Student: What is the target, and where does the binder sit?

Tutor: It is a STAS/SEC14 domain-containing protein from Rhodospirillales. The site is largely helical, rich in tryptophans and other hydrophobic residues, with several basic side chains among them.

Student: Here is the target sequence: MILISSENDSNLIYLKIIGKLTDTDFKEIIPAFEQKLDSFNELNIFVDLIELEGWEWRAAWDDFAFGIKYWKNLKKISILGDKRWIKLSVTVSHKLIPAEVRFFDSFRKKEALDWLNC

And the starting design, a three-helix minibinder: EEEEEEILEAFRRAREGEEGEELSEEEQEALAILWAQFTAERALRKLMKKKGLSLEEILEKAKKVFIEAYEAYKKGEGDPEAMEKLVDKAL

Predicted structure:
């Protein structure tokens, strides 16, 4: 399950993923992202993965392809989580796209949000 | 290069677990997916240097690499030599 929110007049999109990320869940992100692109050229994303319990490989491919398709529009991505494989995923994505991607432990949510305002 | 070796070492440490800890099914699946992403990224970088390919064609080829790398990793074939063979096959 994916929870998506954003505020008007902000280039920030909030994502929270609960349970296993599926292909259907991931496809809900795309319209929200494209709607923000009507007003902003570069977007920041906050991703809460504390309750993430894995992902379907099709969703993982969609994540990869999304990063490539929108690589010019991704400025900063904050990833909040506790699992070490999530930390490894940040290391891999940091090499893939020019966006700044940072991993924050669950205790550092304020830092994760503050960093996006820099 | 040194950054690639760092990533490969991170995969090795993650598979072995801290203090000999056994990997859960969730962790094993996540590592297979991450290996597939890493392999597909490598193929994608080389495909983008080739002329005459559209982004759609590049992504289609990279997806095949992703799926093959995912399946290979789950069979215990997630090593740098196997990765290079899959990448070369896509070119």
């Amino acid at each position: 399950m994916i929870l998506i929110s954003s505020e008007n007049d902000s280039n920030l999109i909030y994502l929270k993923i609960i349970g296993k990320l599926t292909d259907t869940d991931f496809k809900e992100i795309i319209p929200a992202f494209e709607q923000k692109l009507d007003s902003f050229n570069e977007l920041n994303i906050f991703v809460d993965l504390i309750e993430l319990e894995g992902w379907e490989w099709r969703a993982a491919w969609d994540d990869f392809a999304f990063g490539i398709k929108y690589w010019k529009n991704l400025k900063k991505i904050s990833i909040l989580g506790d699992k070490r494989w999530i930390k490894l995923s940040v290391t891999v994505s940091h090499k893939l796209i020019p966006a700044e991607v940072r991993f924050f432990d669950s205790f550092r949510k304020k830092e994760a949000l503050d960093w996006l305002n820099c | 290069e040194e950054e690639e070796e760092e990533i490969l070492e991170a995969f090795r440490r993650a598979r072995e677990g801290e203090e000999g800890e056994e990997l859960s099914e969730e962790e094993q699946e996540a590592l297979a997916i991450l290996w597939a992403q890493f392999t597909a990224e490598r193929a994608l970088r080389k495909l983008m240097k080739k002329k005459g390919l559209s982004l759609e064609e590049i992504l289609e080829k990279a997806k095949k690499v992703f799926i093959e790398a995912y399946e290979a990793y789950k069979k215990g074939e997630g090593d740098p030599e196997a990765m290079e063979k899959l990448v070369d096959k896509a070119l």

How are its variants judged?

Tutor: Each is compared with the baseline, the best design so far. All structures are computed, and every verdict on binding is a prediction from a modeled interface, not a measurement.

Student: Take Ile7Glu, Ile33His and Ile67Arg. Binder Ile7, in helix 1, touches target Lys95; Ile33, in helix 2, meets target Trp55, Trp57 and Ala60; Ile67, in helix 3, also meets Trp57.

Tutor: This variant comes out far behind in the prediction. Glu7 forms a salt bridge with Lys95, and His33 hydrogen-bonds to Trp55 but loses Trp57, which Arg67 still touches. The polar gains probably cannot repay the loss of hydrophobic side chains.

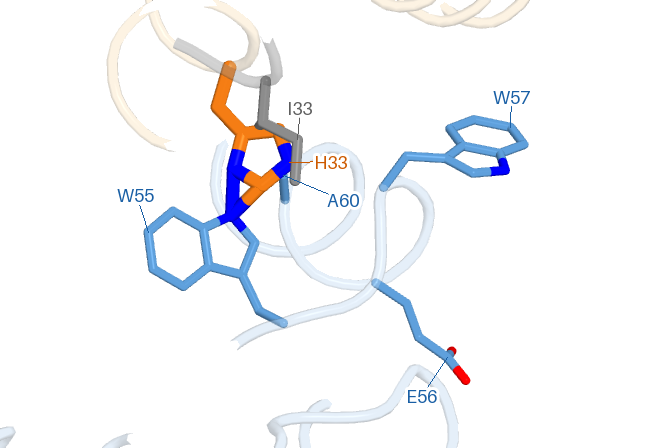
Ile33His beside target Trp55, Trp57 and Ala60, with the old side chain gray, the new one orange and target residues blue. Dashes in these pictures mark polar contacts in a single prediction; the description keeps to bonds found in a majority of the models.

Student: What about Glu41Arg and Ala62Lys? Glu41, in helix 2, lies against target Phe64 and Leu96, and Ala62, in helix 3, against Trp61.

Tutor: They are predicted to be severely damaging. The binder has no reliable placement, so new contacts cannot be read. Long, charged side chains may fit poorly against these hydrophobic residues.

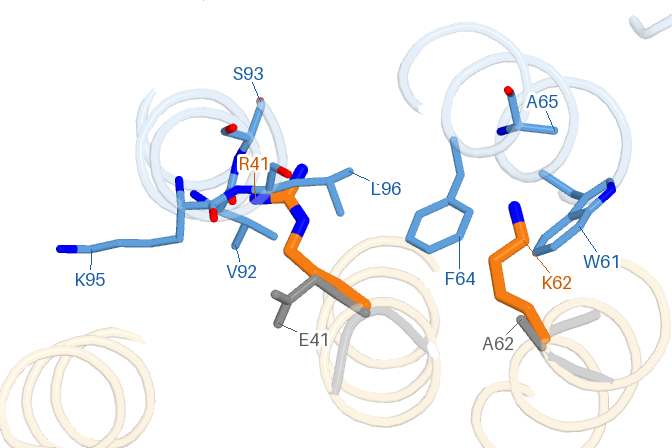
Glu41Arg and Ala62Lys laid onto the earlier design's pose, near target Trp61, Phe64 and Leu96.

Student: And Ile33Leu, Leu34Tyr and Ile67Met? Both isoleucines touch target Trp57, while Leu34 meets Trp85, Leu88 and Ser89.

Tutor: These are predicted to be tolerated, finishing about level with the unchanged baseline. Leu33 and Met67 preserve the old contacts, and Tyr34 meets target Leu88 and Val92. Staying largely hydrophobic seems sufficient here.

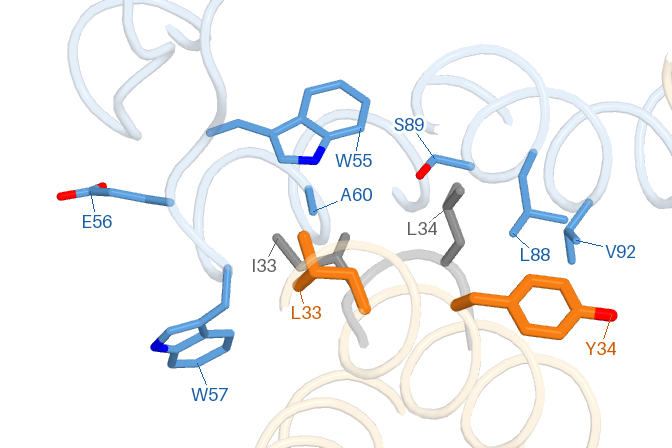
Ile33Leu and Leu34Tyr with target Trp55, Trp57, Leu88 and Val92.

Student: How do Glu3Ser and Leu59Phe fare? Glu3, in helix 1, forms a salt bridge with target Lys95; Leu59, in helix 3, touches Trp61 and Ile68.

Tutor: The pair underperforms in silico. Ser3 makes no lasting contact, and Phe59 keeps Ile68 but trades Trp61 for Ala65. Either the missing charge pair or the bulkier ring could be responsible.

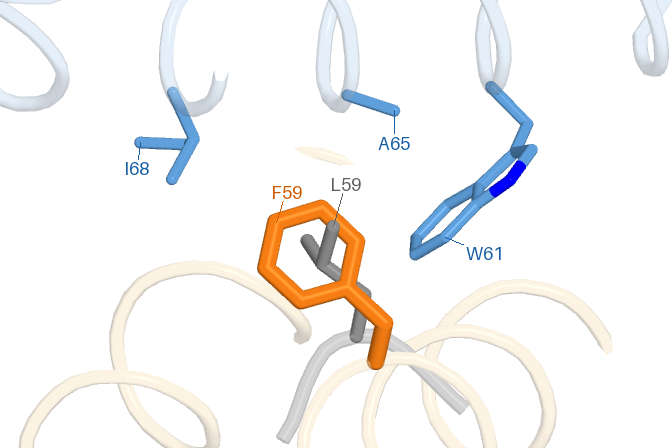
Leu59Phe with target Trp61, Ala65 and Ile68.

Student: Suppose Glu3Thr replaces that same salt-bridging glutamate, alongside Phe66Trp. Phe66, in helix 3, rests against target Trp57, Ala60 and Trp61.

Tutor: That comes out behind in the prediction. Thr3 only grazes Lys95. Trp66 keeps its partners, but binder Ile33 loses Trp57, so crowding may add to the cost of the lost salt bridge.

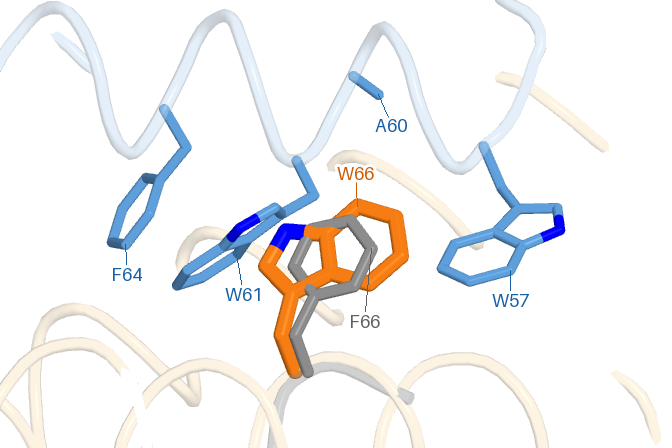
Phe66Trp with target Trp57, Ala60 and Trp61.

Student: What of Glu18Trp and Glu41Ala? Glu18, in a loop, just brushes target Arg84, and Glu41 sits against Phe64 and Leu96.

Tutor: This variant outperforms in silico and becomes the baseline. Trp18 lies against target Arg84 and Trp85, Ala41 keeps both hydrophobic partners, and binder Glu21 gains a salt bridge with Arg84. The added ring and the removal of charge from a greasy patch could each help.

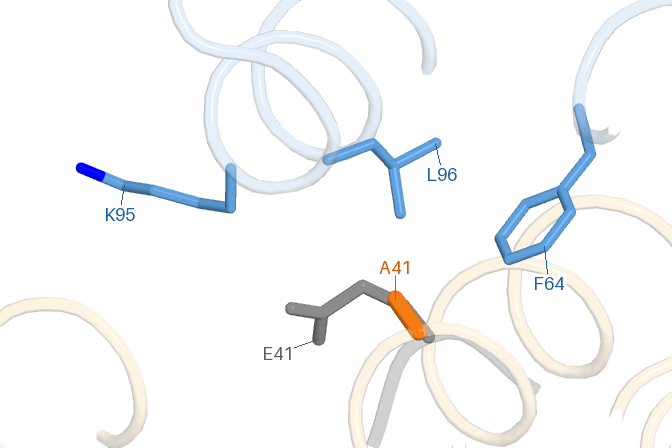
Glu41Ala with target Phe64, Lys95 and Leu96.

Student: Consider Ala40Val and Ala62Ile. Ala40, in helix 2, touches target Phe64, and Ala62 touches Trp61.

Tutor: The prediction puts them far behind. Both new side chains contact Phe64, and Ile62 retains Trp61, but binder Ala41 loses Phe64 and binder Gln37 loses its hydrogen bond to the target's Ala60 backbone. Branched side chains probably disturb a close fit.

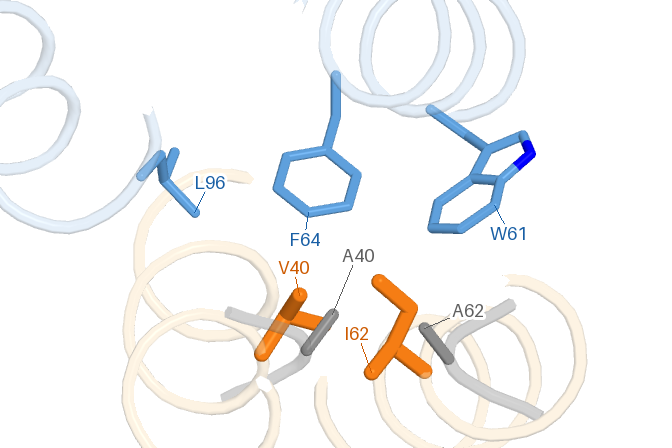
Ala62Ile and Ala40Val with target Trp61, Phe64 and Leu96.

Student: And Glu3Asp with Phe66Leu? Glu3 pairs with target Lys95, while Phe66 spans Trp57, Ala60 and Trp61.

Tutor: This underperforms by a wide margin in silico. Asp3 keeps the charge but scarcely reaches Lys95, and Leu66 retains only Trp61. Both replacements look too small for their jobs.

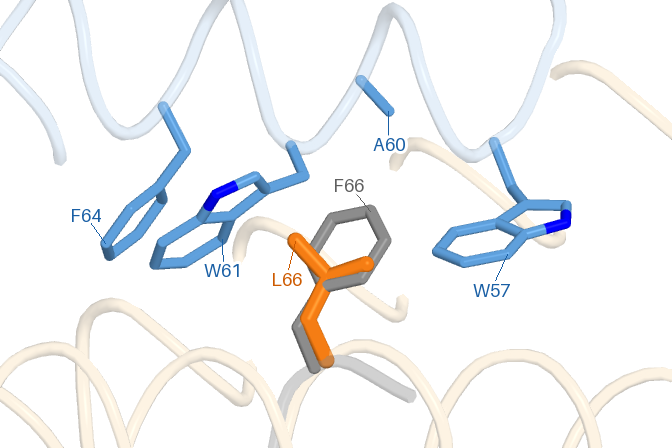
Phe66Leu with target Trp57, Ala60 and Trp61.

Student: What happens with Glu27Lys and Tyr70Pro? Glu27, in helix 2, forms a salt bridge with target Arg84; Tyr70, in helix 3, touches Trp57.

Tutor: Heavy damage is predicted, and the complex has no dependable arrangement. Lysine would bring positive charge toward Arg84, while proline removes an aromatic ring and tends to break helices. Either might suffice.

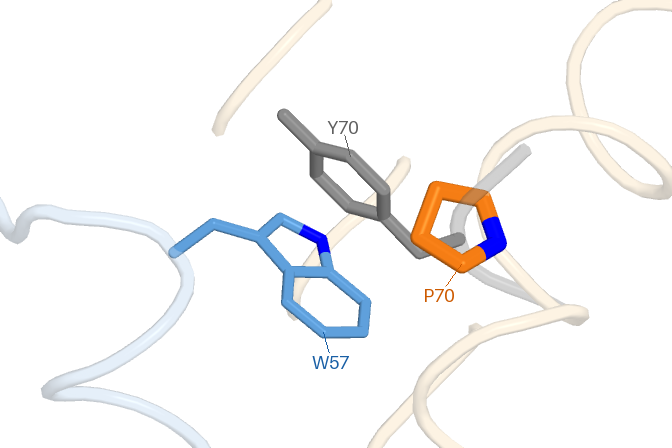
Tyr70Pro with target Trp57.

Student: Take Trp18Glu, Gln37Arg and Ile67Val. Trp18 covers target Arg84 and Trp85; Gln37, in helix 2, touches Trp55 and hydrogen-bonds to the Ala60 backbone; Ile67 meets Trp57.

Tutor: The prediction is about even, so the baseline stays. Glu18 hardly contacts Arg84, and Val67 keeps Trp57. Arg37 forms a salt bridge with target Asp63, touches Phe64 and hydrogen-bonds to Ser93. Those gains may offset losing the tryptophan, or both changes may matter little.

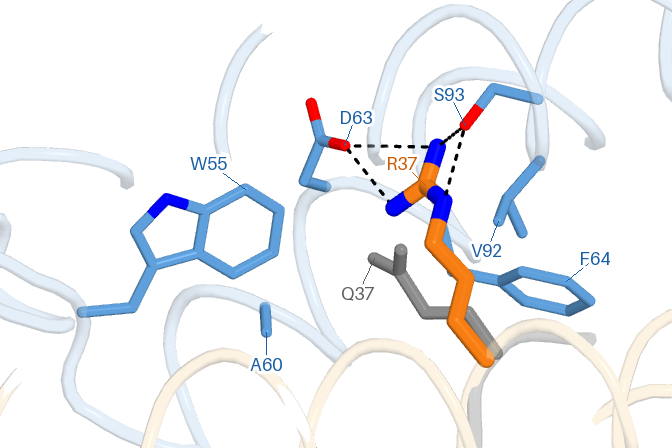
Gln37Arg with target Asp63, Phe64 and Ser93.

Student: How about Glu27Asp and Leu44Ala? Glu27 pairs with target Arg84, and Leu44, in helix 2, lies against Phe64 and Ile68.

Tutor: They are predicted to be damaging. Asp27 preserves the salt bridge, whereas Ala44 loses Ile68 and only skims Phe64. Lost hydrophobic coverage is the likelier cause.

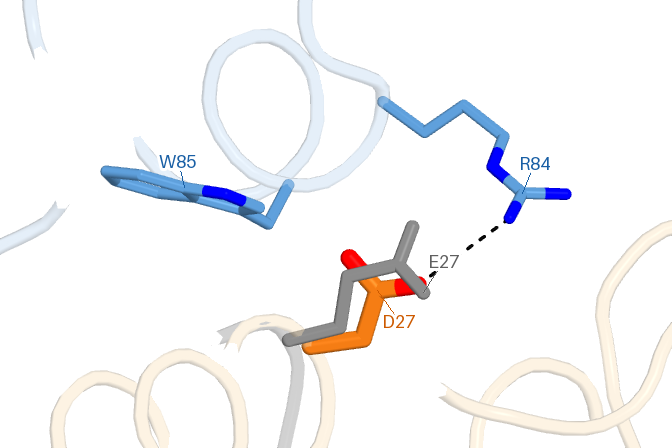
Glu27Asp with target Arg84 and Trp85.

Student: And Glu3Gln with Leu59Phe? Glu3 has its salt bridge to target Lys95, and in this baseline Leu59 touches Ile68.

Tutor: The combination comes out behind in the prediction. Gln3 touches Lys95 without a salt bridge, while Phe59 reaches Trp61, Ala65 and Ile68. Every replacement of Glu3 has lost that bridge and underperformed, which suggests it matters, though each came with another substitution.

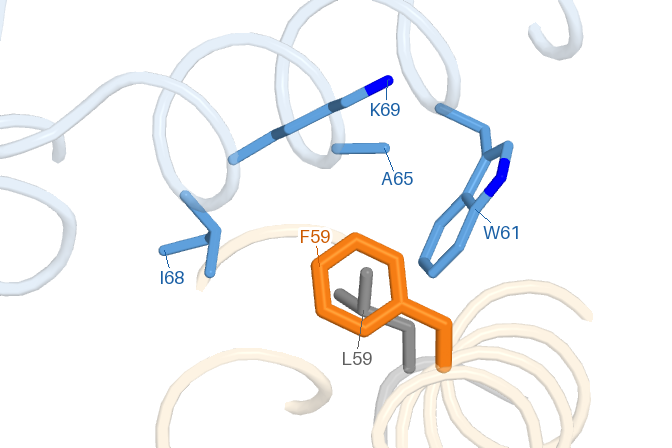
Leu59Phe with target Trp61, Ala65, Ile68 and Lys69.

Student: What about Gln37Phe and Ala41Met? Gln37 meets target Trp55 and the Ala60 backbone; Ala41 meets Phe64 and Leu96.

Tutor: In silico, this underperforms. Phe37 contacts target Phe64, Val92 and Leu96, and Met41 adds Ile68 and Trp71. However, the backbone hydrogen bond disappears and binder Phe66 loses Trp57, so the extra bulk may unsettle the surrounding fit.

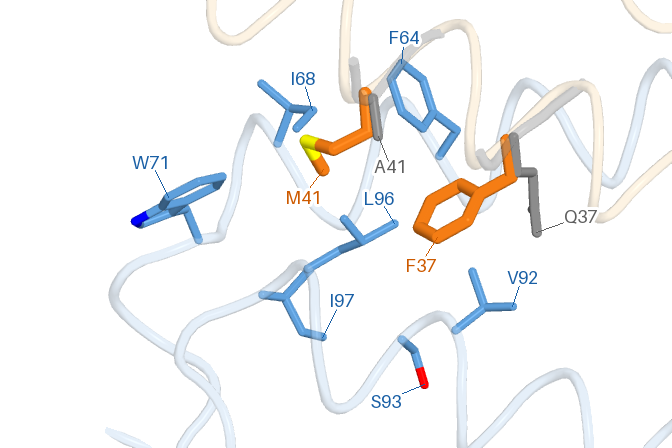
Gln37Phe and Ala41Met with target Phe64, Trp71, Val92 and Leu96.

Student: Consider Phe11Met and Lys63Arg. Phe11, in helix 1, touches target Leu88 and Val92; Lys63, in helix 3, lies along Trp61.

Tutor: These are predicted to be advantageous, and both enter the baseline. Met11 touches the old partners only lightly, while binder Leu34 gains Val92. Arg63 keeps Trp61 but approaches the like-charged target Arg58. The contacts offer no clear explanation for the gain.

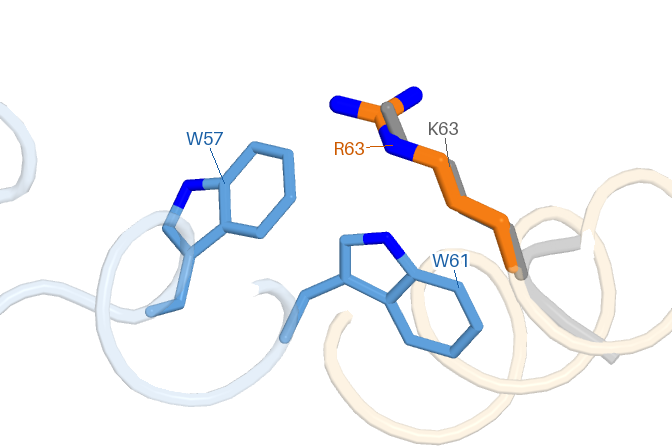
Lys63Arg with target Trp57 and Trp61.

Student: And Glu1Ser, Leu44Phe and Lys75Arg? Leu44 meets target Phe64 and Ile68. Neither Glu1, at the binder's tip, nor Lys75, in helix 3, has a stable target contact.

Tutor: This variant comes out ahead in the prediction, and all three carry forward. Ser1 and Arg75 stay clear of the target. Phe44 keeps Ile68 but not Phe64, and binder Arg45 regains a hydrogen bond to the target's Lys95 backbone. The ring may seat helix 2 better, but its effect is not isolated.

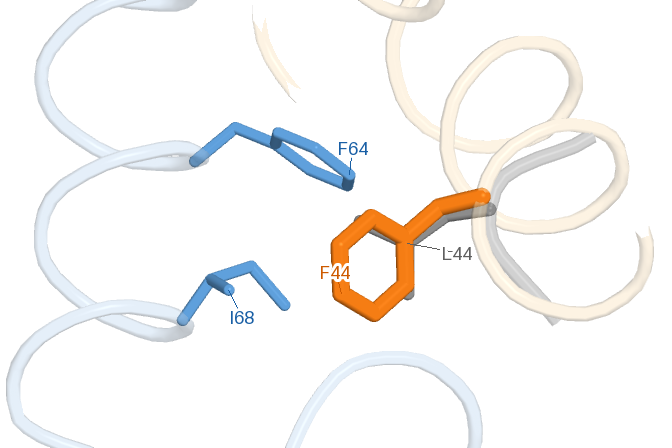
Leu44Phe with target Phe64 and Ile68.

Student: How do Glu27Tyr and Arg63Leu fare? Glu27 pairs with target Arg84, and Arg63 touches Trp61 near Arg58.

Tutor: They underperform in silico. Leu63 keeps Trp61 without the charge repulsion, but Tyr27 trades the salt bridge for contact with target Trp85. Binder Glu26 also loses its hydrogen bond to Trp85. Weakening that polar network plausibly outweighs any relief.

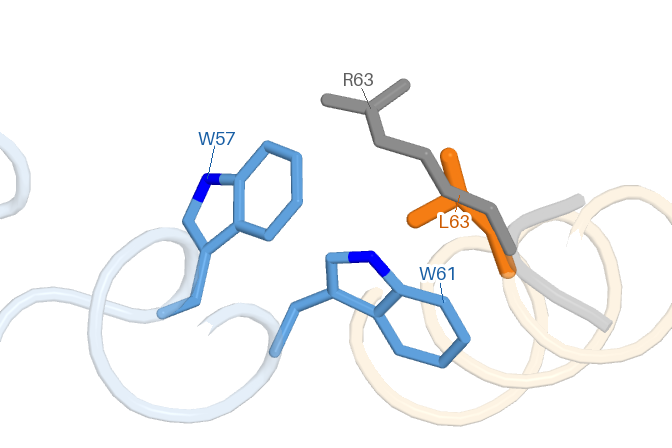
Arg63Leu with target Trp57 and Trp61.

Student: What of Met11Arg and Phe66His? Met11 now rests against target Val92, and Phe66 against Trp57, Ala60 and Trp61.

Tutor: The variant falls far behind in the prediction. Arg11 has no persistent partner, and His66 loses Trp57. Both introduce polarity where hydrophobic contact is probably needed.

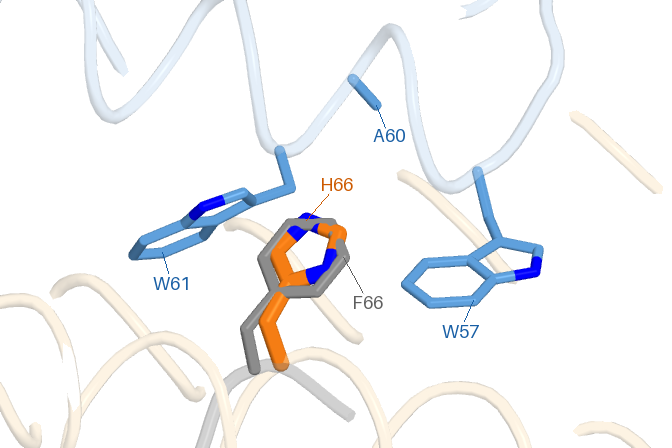
Phe66His with target Trp57, Ala60 and Trp61.

Student: Which design is best overall?

Tutor: The one carrying Glu1Ser, Phe11Met, Glu18Trp, Glu41Ala, Leu44Phe, Lys63Arg and Lys75Arg. It comes out far ahead of the start in the prediction, with a confidently modeled interface.

Its sequence is: SEEEEEILEAMRRAREGWEGEELSEEEQEALAILWAQFTAARAFRKLMKKKGLSLEEILEKARKVFIEAYEAYKRGEGDPEAMEKLVDKAL

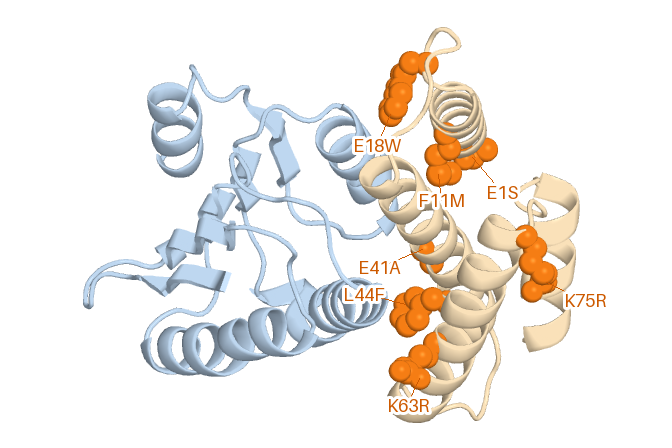
The final complex, with the target pale blue, the binder pale orange and side chains that differ from the start as orange spheres.

Student: So what does this target want from a binder?

Tutor: Substitutions came in groups, so these preferences are inferred. The predictions favor hydrophobic coverage of target Trp55, Trp57, Ala60 and Trp61, using aliphatic side chains at binder positions 33 and 67, phenylalanine at 66 and tyrosine at 70. Near target Phe64 and Trp61, they favor alanine at binder positions 40, 41 and 62, with a large hydrophobic residue at 44 covering Ile68. Binder positions 11 and 34 suit largely nonpolar side chains facing target Val92.

Polar groups do best with a partner in reach: binder Glu3 with target Lys95, binder Glu26 and Glu27 with target Lys83 and Arg84, and glutamine or perhaps arginine at binder position 37. The predictions disfavor breaking those salt bridges, crowding the alanine positions, placing proline in helix 3, and swapping hydrophobic contacts for polar ones.